A surface crowded with arginine and lysine poses a chemical problem: its charged, flexible side chains are comfortable in water, and a binder must repay the cost of covering them. This site, on the N-terminal SAM-like domain of a phage integrase from Sphingomonadaceae, mixed such residues with serines and small nonpolar patches. Every structure and every verdict on binding below was computed, and none was measured.

Target sequence: MAEVILPAVIGPRATAEGKDLAWEITKLQAGATITVNSELVAAYQAASSPHSIRALSSDIEAFDLWCRRAGRTTLPATAETVGDYLDARAENGSKPASLARYKASIGKVHQLLELKDPTQAQLVKLRLSTAEQKSAIRRRKTRPRCYMPGGVA

Starting binder, a 70-residue miniprotein with three helices at the interface: QSEQEEVDELLNSFEDFIEEKYGEEAGRLYLELLQNGVDIDFIKESYKKMPDNKLDFNEFMEKLKEKLKQ

Modelled complex:
């Protein structure tokens, strides 16, 4: 069963120049027909800073790309898919604050589409907690005793 | 560098600073709040105050919690 996300209504078109969250969502891989409440998405975007919308879009795009490569469905995602994604990102070097944000972004997009949010599943919470602990342990093993933050430069 | 990478650097540098200055438990609380979504500009402005000890950490955490409830 192959279905696509359909935009319901888009306000006056700013497609040439601005990031439109509803438009970005229509590009995502869907395993079922999803009706987009364009008014809800537009209201969320209007209530959010442009930087936060860009970050959300970037995060869900990264998740979508991973799902496509892994043969998984992006929307709606299963708890297992989200957990596997976070584990893969942790193994590939993503740090705790990044992992926390990736989970939040996946959850937000599901909420905006009025889908069951897979990130609220206990499995995802436990997988995230485990991935964060593993990442923190690796950081402690690689930091010198007299840590000097290098990221300021 | 992608938008995701820039935000990653911000949030993880902030975590490192919080853990160094306020301890591991403060860092875990920060991570717990992040997983529920945060305003990136709020974090960026707060981080600018950290190097000069101008950030009231308790006030920052309370504002972060308040924003997450909206």
């Amino acid at each position: 069963m192959a279905e696509v996300i359909l935009p319901a209504v888009i306000g006056p078109r700013a497609t040439a120049e601005g990031k439109d969250l509803a438009w970005e969502i229509t590009k995502l891989q869907a395993g079922a027909t999803i009706t987009v409440n364009s008014e809800l998405v537009a209201a969320y975007q209007a209530a959010s800073s442009p930087h936060s919308i860009r970050a959300l879009s970037s995060d869900i795009e990264a998740f979508d790309l991973w799902c496509r490569r892994a043969g998984r469905t992006t929307l709606p995602a299963t708890a297992e898919t989200v957990g596997d994604y976070l584990d893969a990102r942790a193994e590939n070097g993503s740090k705790p604050a990044s992992l926390a944000r990736y989970k939040a972004s996946i959850g937000k997009v599901h909420q905006l589409l009025e889908l069951k949010d897979p990130t609220q599943a206990q499995l995802v919470k436990l997988r995230l907690s485990t991935a964060e602990q593993k990442s923190a342990i690796r950081r402690r093993k690689t930091r010198p005793r007299c840590y000097m933050p290098g990221g300021v430069a | 560098q992608s938008e995701q990478e820039e935000v990653d650097e911000l949030l993880n540098s902030f975590e490192d600073f919080i853990e160094e200055k306020y301890g591991e438990e403060a860092g875990r609380l920060y991570l717990e709040l992040l997983q529920n979504g945060v305003d990136i500009d709020f974090i960026k402005e707060s981080y600018k105050k950290m190097p000069d000890n101008k950030l009231d950490f308790n006030e920052f955490m309370e504002k972060l919690k308040e924003k997450l409830k909206q």

Below, residues numbered up to 44 belong to the binder, and those from 49 upward to the target. Each mutant was made from the baseline, the best design up to that point, and compared with it.

V7T+L11E made the binder less sticky in the prediction. On helix 1, Val7 and Leu11 had both rested against the target's Arg101. Thr7 also reached His51, and Glu11 added a salt bridge to Arg101, but Glu3 lost its hydrogen bond to His51 and Asn12 let go of Ala97. A new ion pair evidently did not guarantee a gain.

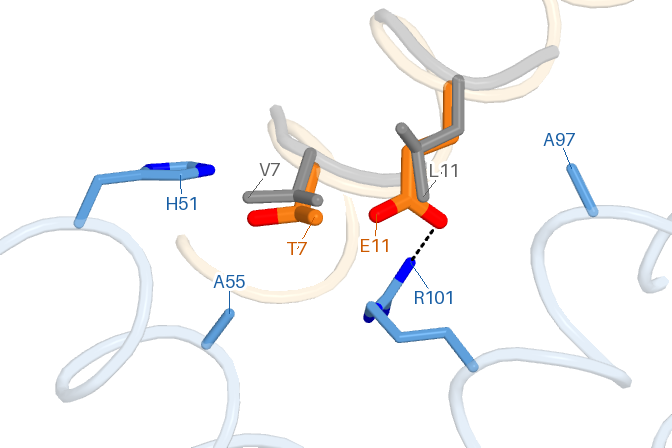
V7T+L11E near target His51, Ala97 and Arg101, with old side chains gray, new ones orange and target residues blue. Here and below, any dashes link polar atoms that lie close in one sampled model; the discussion ignores those that don't recur across predictions.

Once N12L+L31Y+I40H was made, the predicted interaction was severely undermined, and the binder could not be placed reliably. Asn12 had hydrogen-bonded to Ala97 and Ser98, which a leucine side chain cannot do. Leu31, on helix 2, had covered Pro96 and Ala97, and Ile40, on helix 3, had leaned on His51. With every helix altered, the blame could not be assigned.

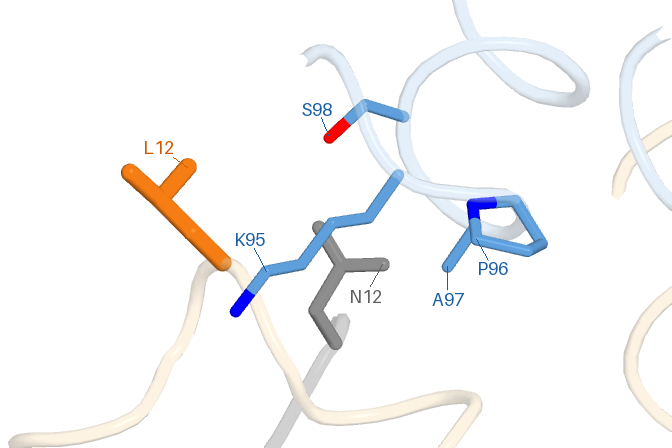
N12L, overlaid on the earlier pose, near target Lys95, Ala97 and Ser98.

With K44A, predicted affinity was neither gained nor lost, and the baseline stood. Lys44, on helix 3, had touched His51, whereas alanine made no lasting contact. Asn12 again released Ala97, so both contacts appeared dispensable.

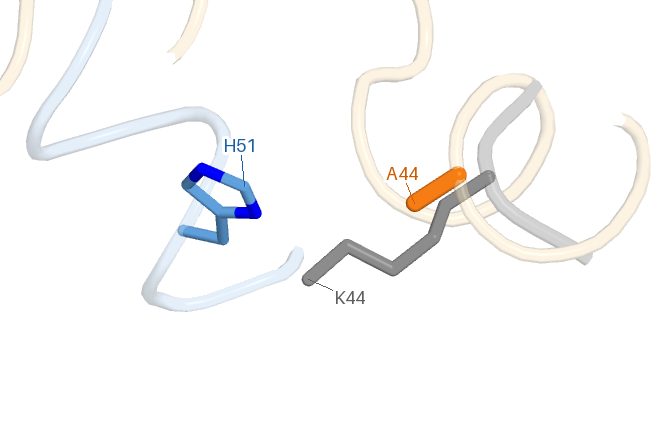
K44A beside target His51.

Q4S+L34F sharply reduced predicted binding, leaving no dependable pose. Gln4, early in helix 1, had hydrogen-bonded to Asp59 and Arg89, while Leu34, on helix 2, had sat against Ala97. Serine may have been too short for the first job, or phenylalanine too bulky for the second.

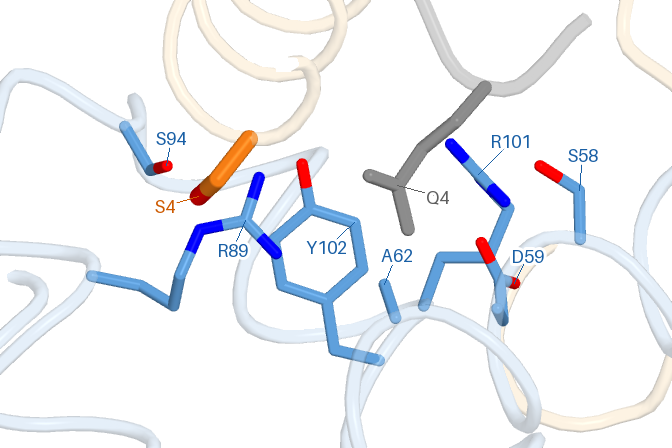
Q4S, overlaid on the earlier pose, near target Asp59, Arg89 and Tyr102.

Given Q4I+N12Y, predicted binding dropped steeply, again without a credible pose. Isoleucine could not supply the side-chain hydrogen bonds of Gln4, and tyrosine put a large ring where the compact Asn12 had met Ser98. Either could have been responsible.

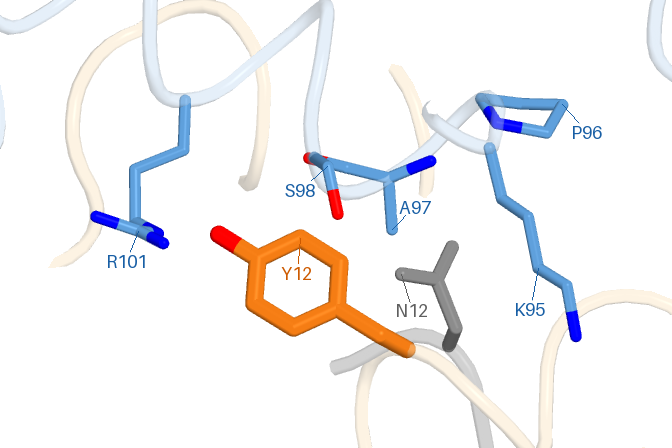
N12Y, overlaid on the earlier pose, near target Lys95, Ala97 and Ser98.

N12D rendered the modelled binder stickier and became the baseline. Asp12 stayed against Lys95 and hydrogen-bonded to both the side chain and the backbone of Ser98. Glu15 took over the contacts with Ala97, and Asp8 settled against Ser98. Aspartate keeps asparagine's size while adding a negative charge, which probably suited this basic neighborhood.

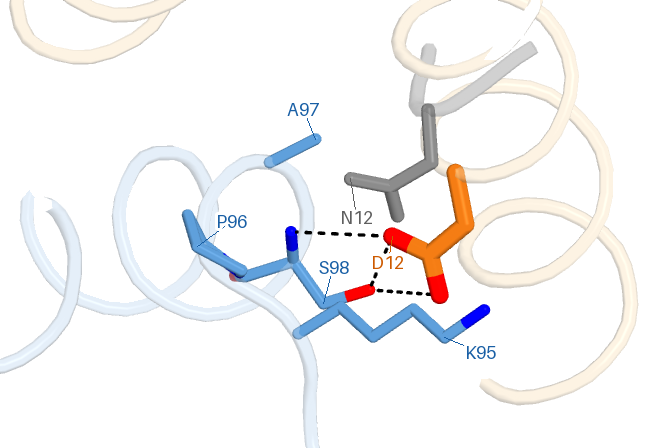
N12D near target Lys95, Ala97 and Ser98.

E3K+E19D+L34E badly undermined the predicted interaction, and no trustworthy pose emerged. On helix 1, Glu3 had paired with Arg54 and Glu19 with Arg139. The mutations reversed the first charge, shortened the reach of the second, and put a carboxylate where Leu34 had covered the nonpolar Ala97. Each was a plausible liability.

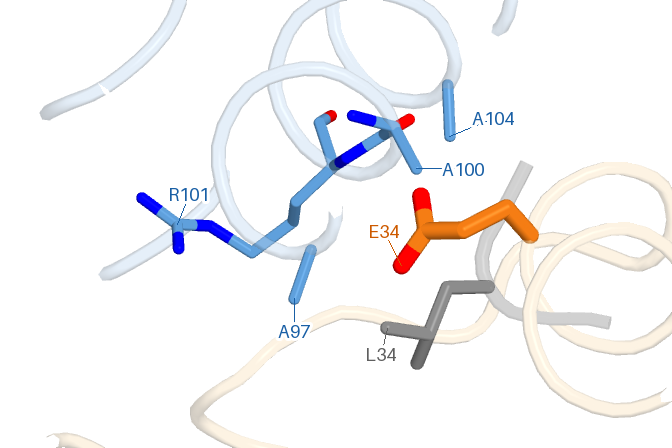
L34E, overlaid on the earlier pose, near target Ala97, Ala100 and Arg101.

As a result of V7T+L11V+I40M, predicted affinity was gained, and all three mutations were carried forward. Thr7 kept valine's contact with Arg101, touched Ala55 and hydrogen-bonded to His51, which Glu3 released. Val11 rested on Ala97 instead of Arg101, while the flexible Met40 reached Arg101 without leaving His51 or Ser52. Asp39, in the loop before helix 3, gained hydrogen bonds to Ser49 and Ser52. V7T had also appeared in a losing mutant, so the credit belonged to the combination.

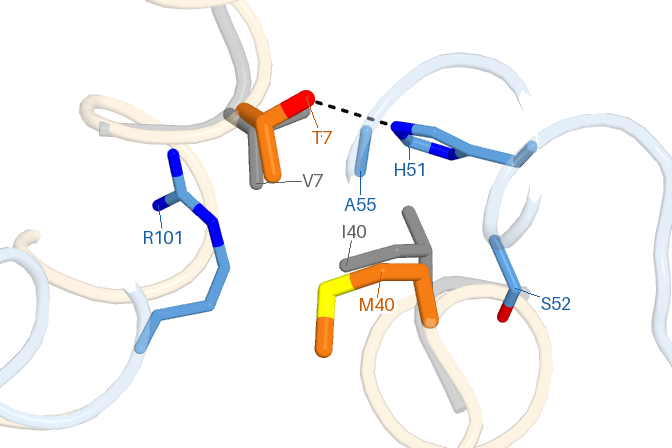
I40M and V7T near target His51, Ser52, Ala55 and Arg101.

E15H+R28K improved predicted binding and became the baseline. Glu15 had hydrogen-bonded to the backbone of Ala97, yet His15 only grazed Ala97 and Arg139. On helix 2, Arg28 had lacked a stable partner, and Lys28 merely brushed Glu132. These contacts did not explain the gain.

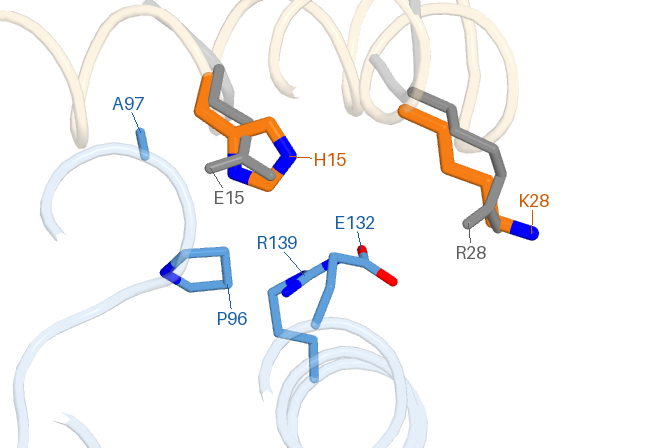
E15H+R28K near target Ala97, Glu132 and Arg139.

Predicted binding fell with Q4E+T7A+L31R. Glu4 formed a salt bridge with Arg89 but brought its charge close to Asp59, to which glutamine had hydrogen-bonded. Ala7 lost threonine's contacts with His51 and Ala55. Arg31 preserved leucine's packing and paired with Glu132, but the new salt bridges apparently could not cover the costs.

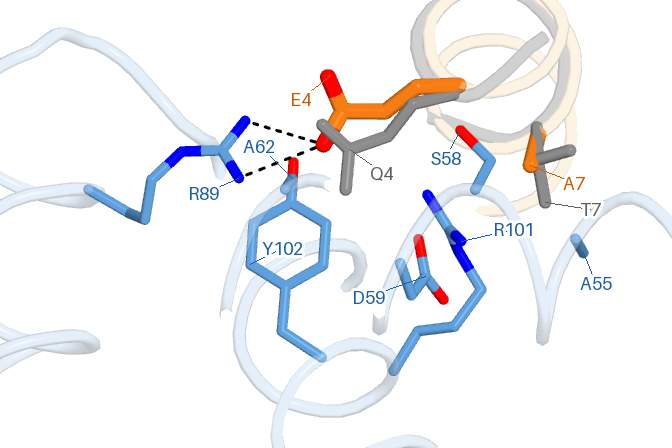
Q4E and T7A near target Ala55, Asp59, Arg89 and Arg101.

E20D left the modelled binder no more or less sticky and was not kept. Neither acid at this helix 1 position held on to the target, so shortening it probably disturbed little.

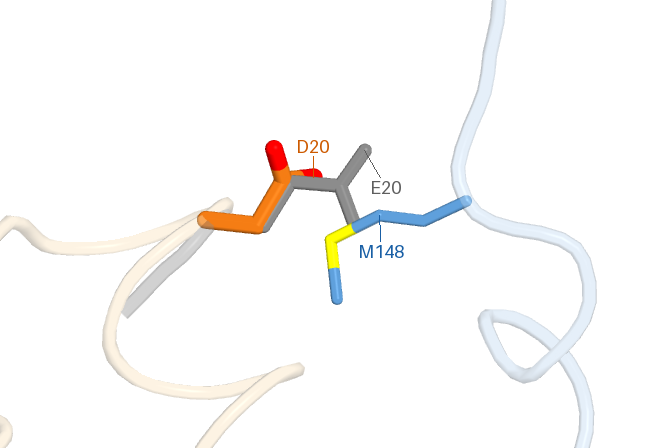
E20D near target Met148.

Once Q4M+D41S was made, the predicted interaction weakened. Met4 traded glutamine's hydrogen bonds for packing against Ala62, while still touching Tyr102. On helix 3, Ser41 gave up the contact Asp41 had made with Ser49. The hydrogen bonds from Asp39 to Ser49 and from Thr7 to His51 also disappeared.

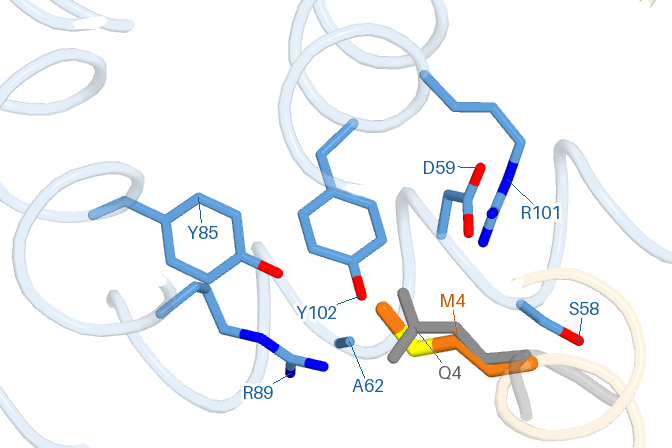
Q4M near target Asp59, Ala62, Arg89 and Tyr102.

With Q4N+D39Y, much predicted affinity was lost. The shorter Asn4 reached Asp59 but not Arg89 or Tyr102. Tyr39 abandoned aspartate's hydrogen bonds to Ser49 and Ser52, and although Asp41 took up those partners, Met40 came away from His51 and Ser52. A small acid seemed better suited to these serines than an aromatic ring.

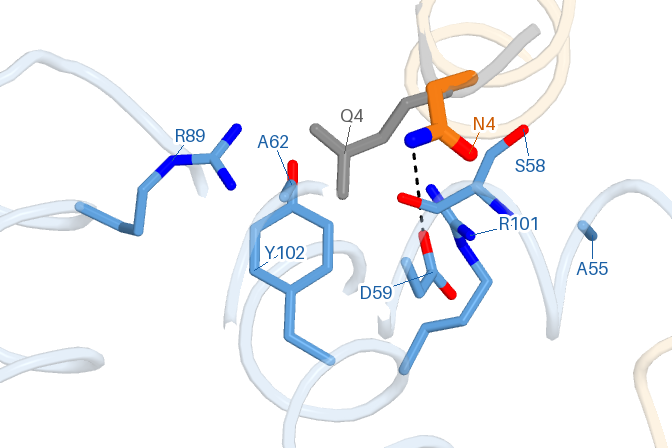
Q4N near target Ser58, Asp59, Arg89 and Tyr102.

Q4M+K21N did essentially nothing to predicted binding, and the baseline stood. Position 21, on helix 1, had no regular target partner before or after. Met4 lay against Ala62, Arg89 and Tyr102, and Glu3 regained its bond to His51. Packing could apparently substitute for glutamine's hydrogen bonds, which cast suspicion on D41S in the earlier methionine mutant.

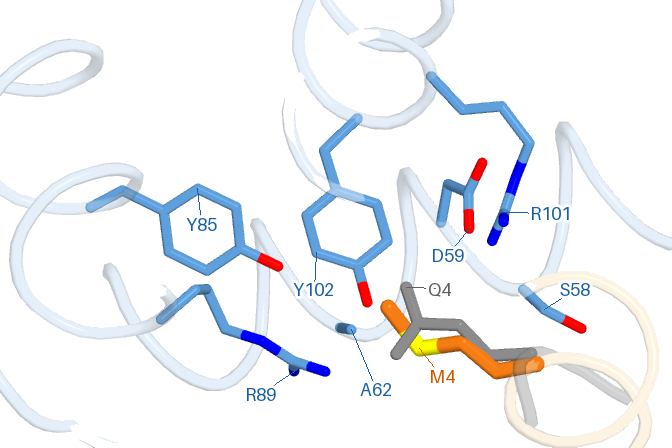
Q4M near target Ala62, Arg89 and Tyr102.

Given L33V, predicted binding stayed level, and the mutation was set aside. Neither leucine nor valine at this helix 2 position engaged the target, consistent with the lack of effect.

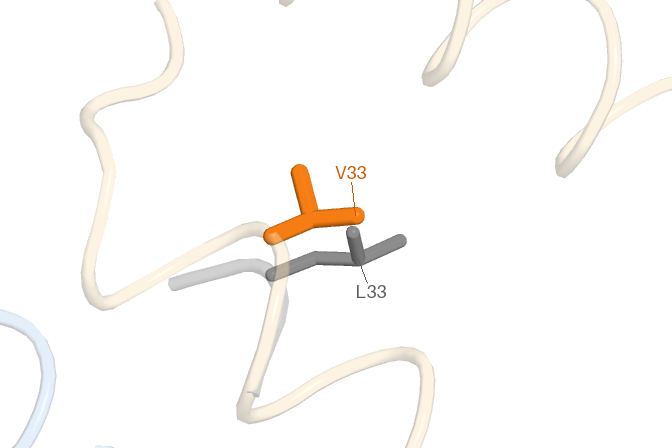
L33V, with no target residue close enough to draw.

Q35M made the binder less sticky in the prediction. Gln35, on helix 2, had packed against Ala100, Lys103 and Leu128 and hydrogen-bonded to Lys103 through both backbone and side chain. Methionine lost the side-chain bond and the Ala100 contact, and Thr7, Asp39 and Met40 each lost a contact elsewhere. Here the amide itself seemed to matter.

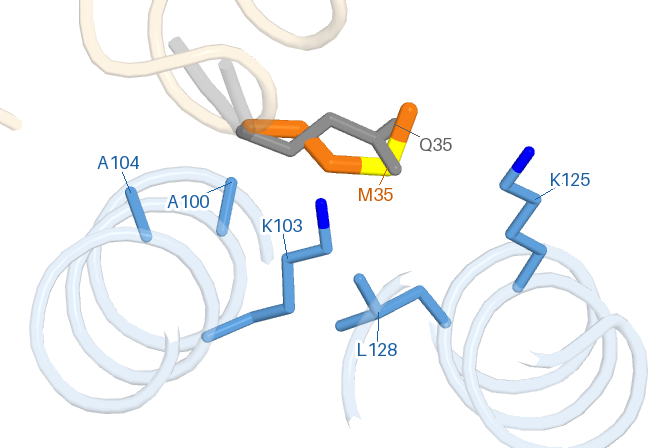
Q35M near target Ala100, Lys103 and Leu128.

D8Y+L34W gravely undermined the predicted interaction, leaving the binder's placement uncertain. Asp8, on helix 1, had hydrogen-bonded to Ser98 and Tyr102 while pairing with Arg101. Tyrosine removed that charge, and tryptophan may have crowded Ala97, although their effects could not be separated.

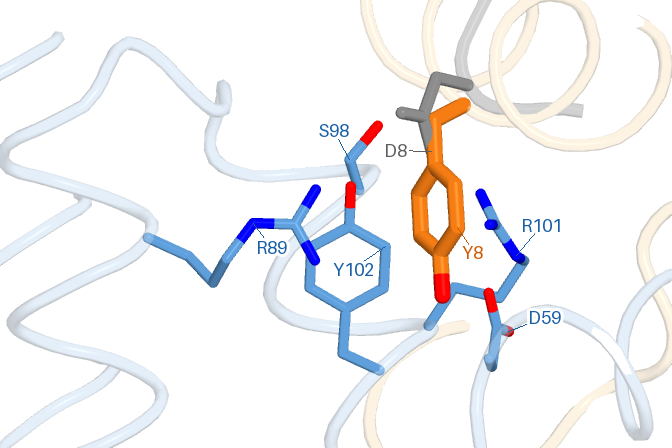
D8Y, overlaid on the earlier pose, near target Ser98, Arg101 and Tyr102.

Q4R+V11I+E20M cost a great deal of predicted affinity. Arg4 hydrogen-bonded to Ser58 in place of Asp59 and Arg89, and brought a positive charge close to Arg89. Ile11 added contact with Arg101, and Met20 just skimmed Arg143. The binder shifted, Gln35 lost its side-chain hold on Lys103, and Asp39 lost a bond to Ser49. Repulsion at position 4 was a plausible contributor.

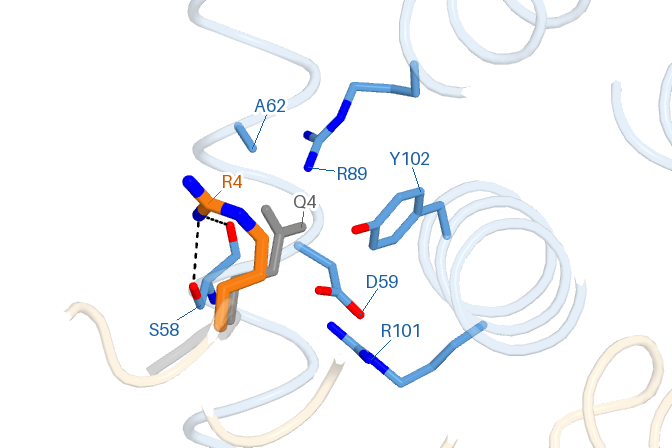
Q4R near target Ser58, Asp59 and Arg89.

Q4N alone reduced predicted binding. Asn4 hydrogen-bonded to Arg101 but lost Asp59, Arg89 and Tyr102, and Asp8 no longer packed against Ser98. The same amide, one methylene shorter, apparently could not span the site. The drop was milder than with Q4N+D39Y, suggesting that Tyr39 had done harm of its own.

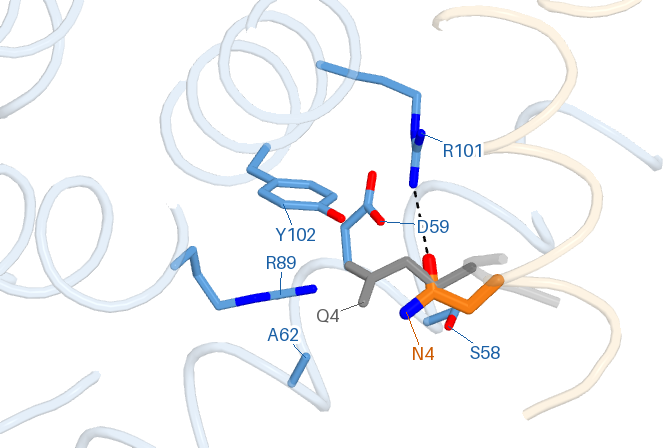
Q4N near target Asp59, Arg89, Arg101 and Tyr102.

The best design overall carried V7T+L11V+N12D+E15H+R28K+I40M. It had a confidently modelled interface and was predicted to bind far better than the starting binder.

Final sequence: QSEQEETDELVDSFHDFIEEKYGEEAGKLYLELLQNGVDMDFIKESYKKMPDNKLDFNEFMEKLKEKLKQ

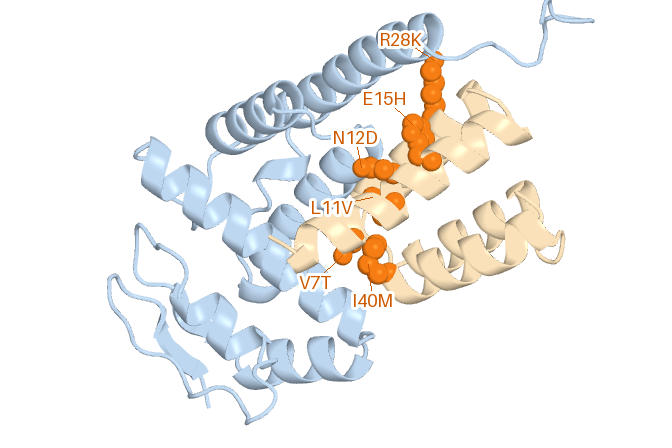
The final complex, with the target pale blue, the binder pale orange and side chains that differ from the start as orange spheres.

Taken together, the predictions favored compact acids at binder positions 8 and 12, facing the target's Lys95, Ser98, Arg101 and Tyr102, and at 39 and 41, beside Ser49 and Ser52. Position 4 suited a long, uncharged side chain, glutamine or apparently methionine, while position 35 preferred glutamine against Lys103. Threonine at 7 and methionine at 40 lay against His51 and Arg101, and aliphatic residues at 11, 31 and 34 covered Ala97. Acids at 3, 16, 19 and 24 paired with the surrounding arginines. Many of these preferences were inferred from contacts or combined mutations.

The predictions argued against shortening or charging position 4, removing the amide at 35, and placing aromatic rings at 8, 12, 34 or 39, though the charges and rings were only tested alongside other mutations. They also gave little reason to add a salt bridge at the expense of an existing close fit.